# Designing a minibinder against a Roadblock/LAMTOR2 domain-containing protein

The target is a Roadblock/LAMTOR2 domain-containing protein from Nitrososphaerota incertae sedis.

Target sequence: MESEKYHKIYETIQNIDSKIRFITIIDYEGRLLFGGQKEGVSNYLKPDHQKESLRHAMDAWKLRDKFSNYIGKGKYAVVEYEKIKRISIPFEENKMIYLTTEVDADHQSIVNSILKLVE

Starting binder: QTAEQRRQRNLRMLQRMAQRQRERGNDLDPQEVQRIYSSLEEGQAKIAAFRARSLANFYEGTADGEFYRELRERLRQ

All structures here, and every verdict on whether a change helps, hurts or leaves binding alone, are computed rather than measured.

## 1. Q31D/S54L

Problem: Binder Gln31, in helix 2, grazes target Arg31, while Ser54, in helix 3, skims target Gly35, Gly36 and Gln37. What does Q31D/S54L do?

Solution: The mutant ranks better and becomes the best design so far. Asp31 forms a salt bridge with Arg31, and Leu54 rests against target Tyr10 and Gly35. Either charge pairing or added nonpolar contact could explain the gain.

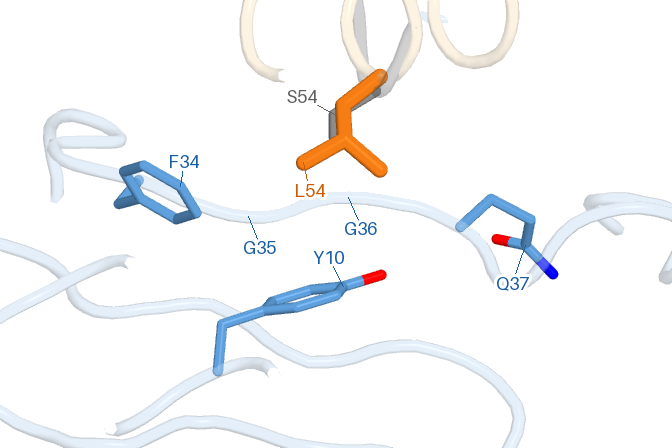
S54L near target Tyr10, Phe34 and Gly35, with the old side chain gray, the new one orange and target residues blue. These views use one predicted model apiece and draw its polar contacts as dashes; the discussion ignores those that don't recur across predictions.

## 2. S38E/E42H

Problem: In binder helix 2, Ser38 has no lasting target contact, and Glu42 just reaches target Met1. Does S38E/E42H help?

Solution: It comes out ahead in the prediction, and both changes stay. His42 lies against Met1, binder Leu54 gains target Phe34, and Glu38 finds no steady partner. A ring may suit methionine better than a carboxylate does, though neither change is tested alone.

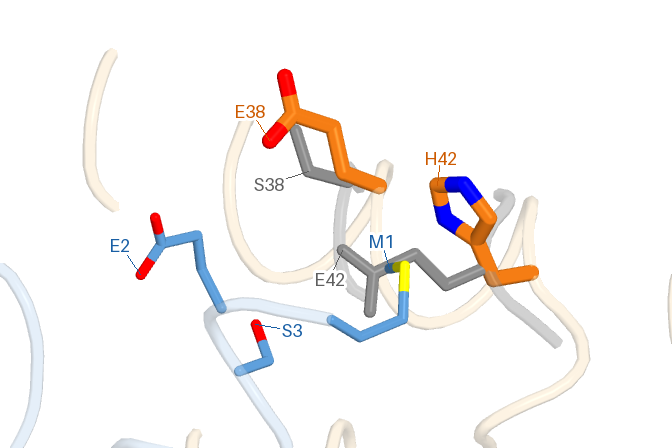
S38E/E42H beside target Met1, Glu2 and Ser3.

## 3. R51M

Problem: Binder Arg51, in helix 3, hydrogen-bonds to target Ser3 and the Leu33 backbone, and leans on target Phe34. How does R51M fare?

Solution: The change is predicted to boost binding and is kept. Met51 gives up the hydrogen bonds but retains Phe34. Those bonds may not repay the cost of drawing a charged group out of water.

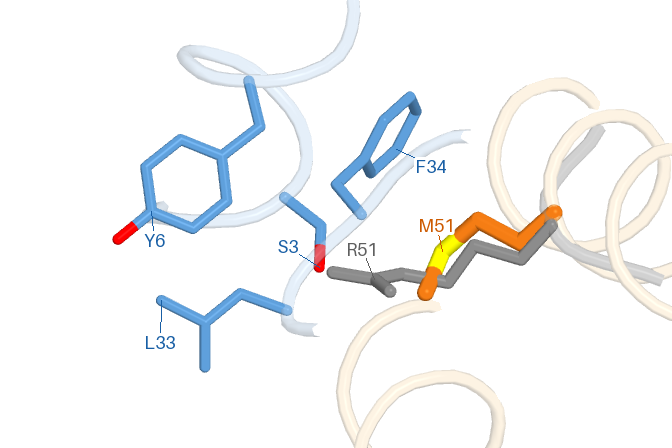
R51M among target Ser3, Tyr6, Leu33 and Phe34.

## 4. E38I/S39Q

Problem: Binder Glu38 and Ser39, in helix 2, now only brush target Met1. What follows from E38I/S39Q?

Solution: This mutant ranks worse and is dropped. Ile38 stays peripheral and Gln39 meets target Ser3, but binder Gln44 loses its hydrogen bond to target Glu4. The longer side chain at 39 may disturb the local fit.

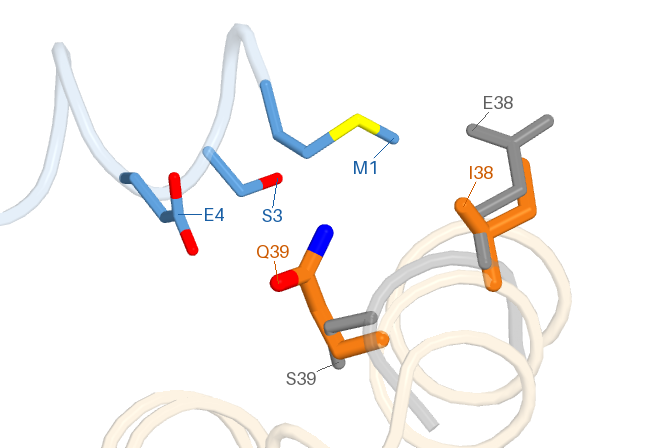
E38I/S39Q near target Met1, Ser3 and Glu4.

## 5. F58M/Y59H

Problem: In binder helix 3, Phe58 nestles among target Phe22, Leu32, Pro47, Gln50 and Lys51. Its neighbor Tyr59 touches Pro47 and hydrogen-bonds to Lys51. Where does F58M/Y59H rank?

Solution: It ranks far worse and is discarded. Met58 keeps only Phe22 and Gln50, adding a hydrogen bond from its backbone to target Asn43, and His59 keeps only Pro47. Binder Glu32 also loses its salt bridge to Lys51. New contacts elsewhere apparently cannot replace the original rings and the network around that lysine.

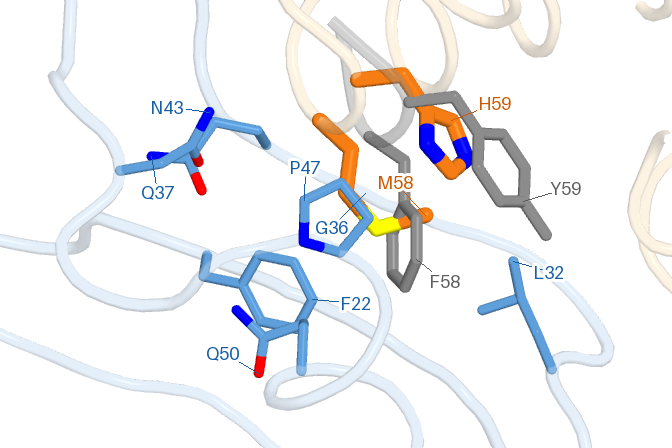
F58M/Y59H with target Phe22, Leu32, Asn43, Pro47 and Gln50.

## 6. R53V/F58V

Problem: Binder Arg53, in helix 3, forms a salt bridge with target Glu39, and Phe58 occupies the site by target Phe22. What happens with R53V/F58V?

Solution: The pair comes out far behind in the prediction and is rejected. Val53 hardly reaches Glu39, and Val58 contacts only target Gly36. Binder Glu32 and Arg35 lose their polar links to target Lys51 and Leu32, respectively. Valine probably cannot fill the ring's space, though losing Arg53 may contribute.

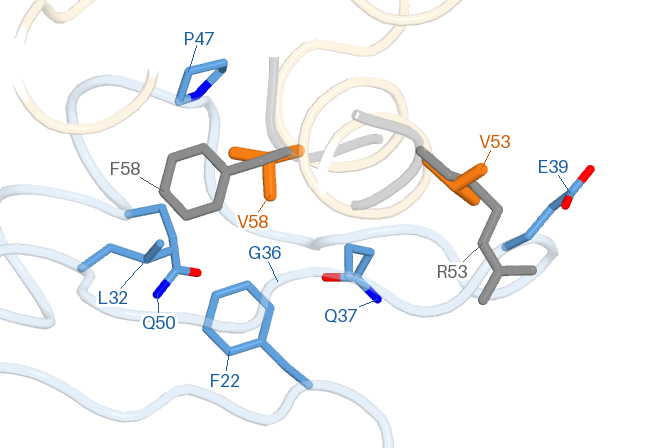
R53V/F58V with target Phe22, Leu32, Gly36 and Glu39.

## 7. Q44L

Problem: Gln44, in a binder loop, touches target Met1 and hydrogen-bonds to target Glu4. Does Q44L matter?

Solution: The ranking is about the same, so Gln44 stays. Leu44 touches both residues without the hydrogen bond, while binder Ser39 gains one to target Ser3. Polar and nonpolar contacts seem similarly useful here.

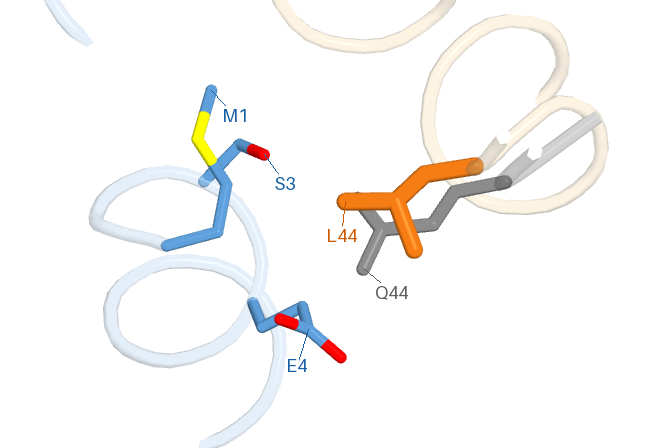
Q44L beside target Met1, Ser3 and Glu4.

## 8. S39T/D64A

Problem: Binder Ser39 grazes target Met1, and Asp64, in helix 4, has no stable target partner. What is the effect of S39T/D64A?

Solution: This mutant ranks better and becomes the best design so far. Thr39 sits against target Ser3 and hydrogen-bonds to it, perhaps because the added methyl group steadies the hydroxyl. Ala64 makes no steady contact but could contribute by favoring the helix.

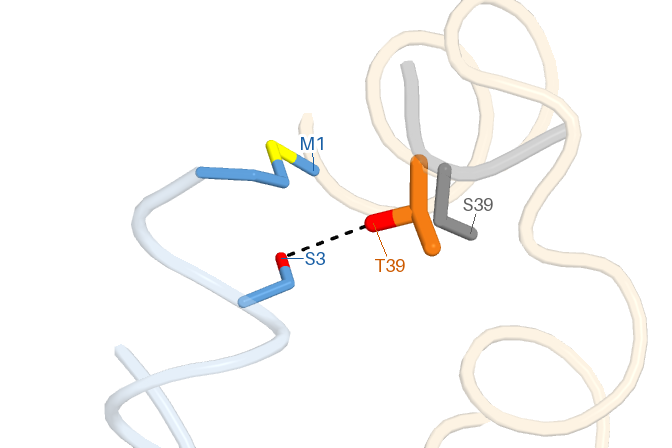
S39T next to target Met1 and Ser3.

## 9. F50S/R53N

Problem: Binder Phe50, in helix 3, covers target His7, Tyr10, Glu11 and Phe34, while Arg53 pairs with target Glu39. How does F50S/R53N compare?

Solution: It is predicted to diminish binding and is set aside. Ser50 merely skims His7, and Asn53 scarcely meets Glu39, although binder Asn57 gains a hydrogen bond to the target Gln37 backbone. Lost nonpolar contact, the lost salt bridge or both may be responsible.

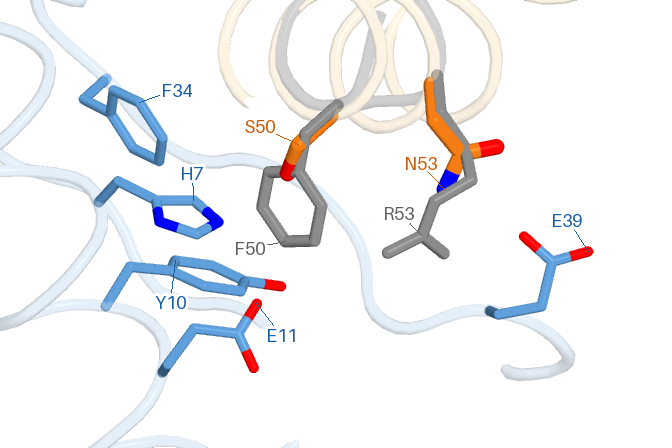
F50S/R53N with target His7, Tyr10, Glu11, Phe34 and Glu39.

## 10. Q44L/F50V

Problem: Binder Gln44 hydrogen-bonds to target Glu4, and Phe50 spans the patch around target His7 and Tyr10. What does Q44L/F50V bring?

Solution: The prediction comes out about level, and neither change is adopted. Leu44 contacts target Met1 and Glu4, Val50 retains only His7, and binder Asp31 gains a salt bridge to target Arg31. The ring at 50 appears replaceable here, possibly because other contacts compensate.

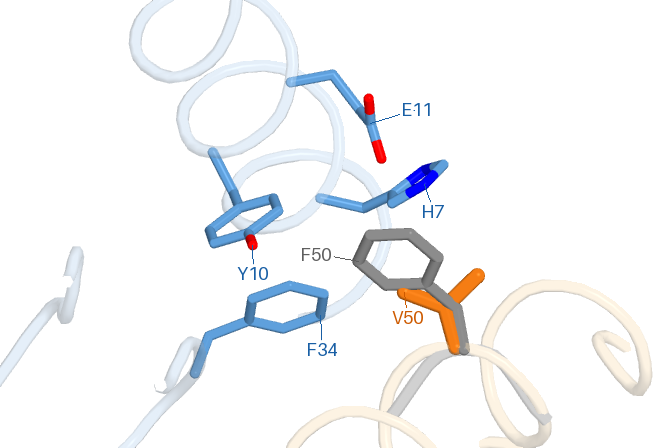
F50V facing target His7, Tyr10, Glu11 and Phe34.

## 11. R35Q

Problem: Binder Arg35, in helix 2, hydrogen-bonds to the target Leu32 backbone and lies along target Leu33. What does R35Q do?

Solution: The mutant ranks worse, so arginine remains. Gln35 makes the same contacts, and binder Asp31 pairs with target Arg31, so the contacts do not explain the decline.

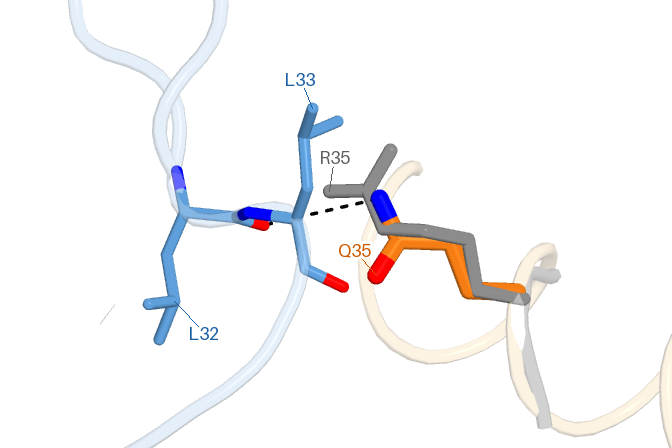
R35Q alongside target Leu32 and Leu33.

## 12. F50P/E60D

Problem: Binder Phe50 covers the target's His7 patch, while Glu60, in a loop, brushes target Asn43. How does F50P/E60D turn out?

Solution: It falls behind in the prediction and is not kept. Pro50 touches only His7, Asp60 has no steady partner, and binder Thr39 no longer nestles against target Ser3. Since valine is tolerated with similarly reduced contact, proline's tendency to disrupt helices is a plausible cause, though E60D may contribute.

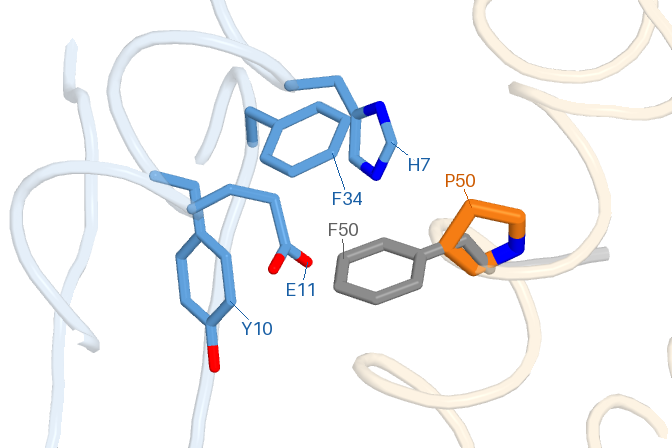
F50P near target His7, Tyr10, Glu11 and Phe34.

## 13. T39S/L54G

Problem: Binder Thr39 engages target Ser3, and Leu54 lies across target Tyr10, Phe34, Gly35 and Gly36. What comes of T39S/L54G?

Solution: Predicted binding diminishes sharply, and the pair is dropped. Ser39 loses Ser3, Gly54 only skims the target glycines, and binder Gln44 loses its bond to target Glu4. Glycine likely leaves a gap and loosens the helix, on top of any cost at 39.

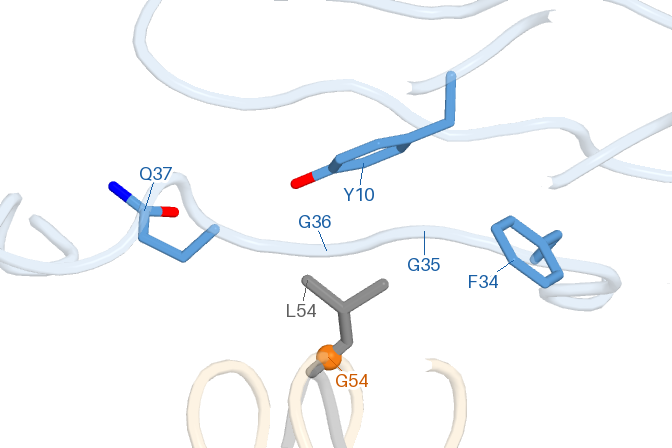
L54G opposite target Tyr10, Phe34, Gly35 and Gly36.

## 14. F50L/E60P

Problem: Binder Phe50 contacts target His7, Tyr10, Glu11 and Phe34, and Glu60 grazes target Asn43. Where does F50L/E60P land?

Solution: It ranks worse than the best design so far, which stands. Leu50 holds only His7 and Phe34, and Pro60 brushes target Asn43 and Pro47. Binder Ile47 loses target Ser3, and binder Phe58 trades Pro47 for the target's Leu54. Proline may reshape the loop, so leucine cannot be singled out.

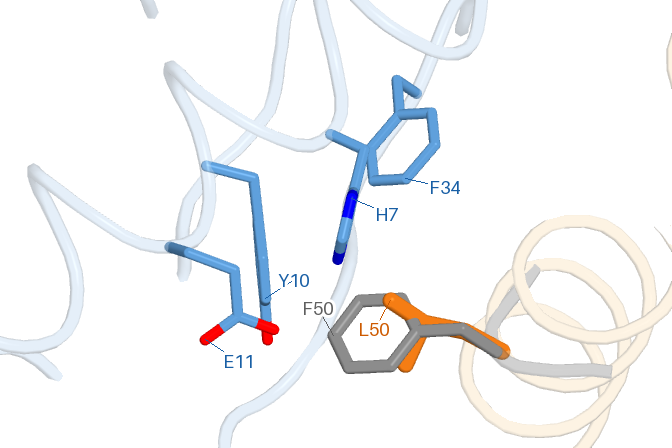
F50L beside target His7, Tyr10, Glu11 and Phe34.

## 15. L54N

Problem: Binder Leu54 spans target Tyr10, Phe34, Gly35 and Gly36. How does L54N, similar in size but polar, compare?

Solution: Asparagine comes out behind in the prediction, so leucine stays. Asn54 keeps only Gly35, and binder Phe50 loses target Glu11. This single change suggests that the aromatic and glycine surface prefers a nonpolar partner.

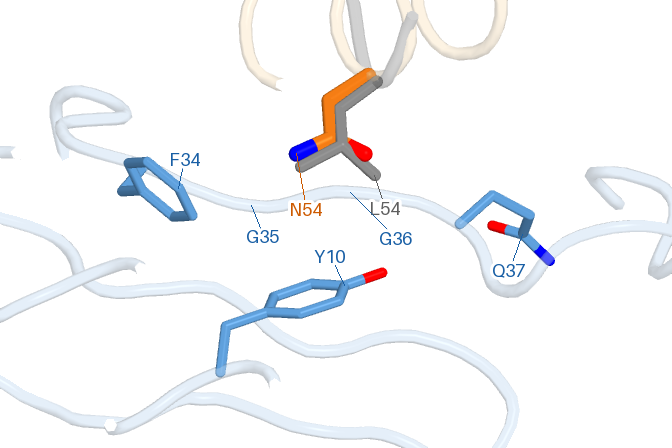
L54N near target Tyr10, Phe34, Gly35 and Gly36.

## 16. H42N/L54F

Problem: Binder His42 rests on target Met1, and Leu54 covers target Tyr10 and Phe34 through Gly36. What does H42N/L54F do?

Solution: The mutant ranks far worse and is rejected. Asn42 nearly loses Met1, while Phe54 retains leucine's partners and binder Asp31 pairs with target Arg31. The weakened Met1 contact or crowding by the larger ring could be at fault, but the contacts alone hardly explain so large a drop.

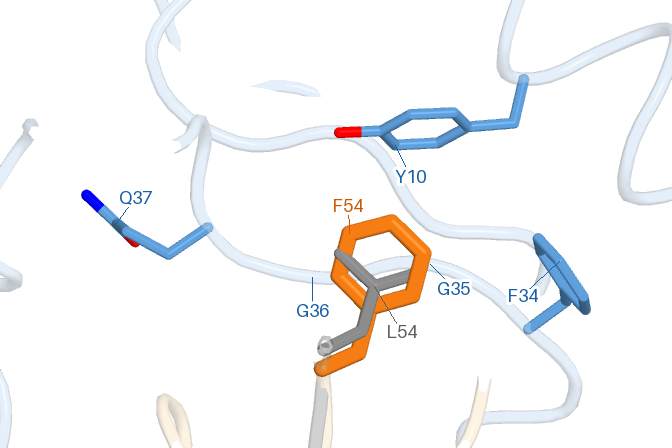
L54F with target Tyr10, Phe34, Gly35 and Gly36.

## What this target wants from a binder

The best design overall carries Q31D/S38E/S39T/E42H/R51M/S54L/D64A. It ranks far better than the start, and its interface is predicted with confidence.

Final binder: QTAEQRRQRNLRMLQRMAQRQRERGNDLDPDEVQRIYETLEHGQAKIAAFMARLLANFYEGTAAGEFYRELRERLRQ

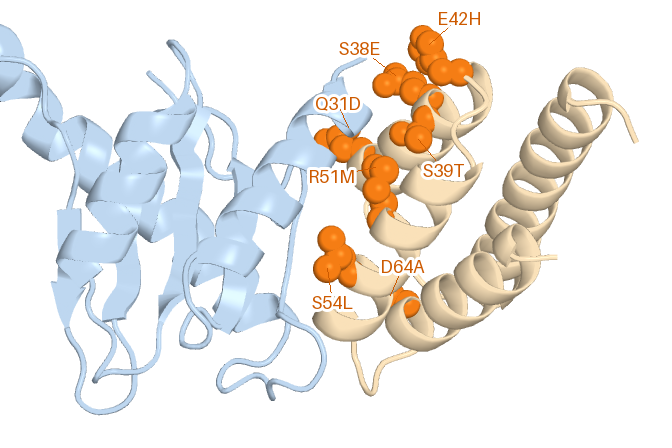
The final complex, with the target pale blue, the binder pale orange and side chains that differ from the start as orange spheres.

The predictions favor a nonpolar face on binder helix 3: methionine at 51 against target Phe34, leucine at 54 over target Tyr10 and Gly35, and phenylalanine at 58 by target Phe22. Binder Ile47 and Phe50 extend this face, although valine at 50 is tolerated alongside Q44L.

Around that core, they favor arginine at 35 by the target Leu32 backbone. Binder Thr39 at target Ser3 and His42 at target Met1 also look useful, though neither is tested alone. The modelled interface keeps binder Asp29, Glu32 and Tyr59 around target Lys51, and binder Arg53 opposite target Glu39.

The predictions argue against asparagine at 54 and glutamine at 35. Paired changes also suggest avoiding glycine or phenylalanine at 54, methionine or valine at 58, and proline at 50 or 60.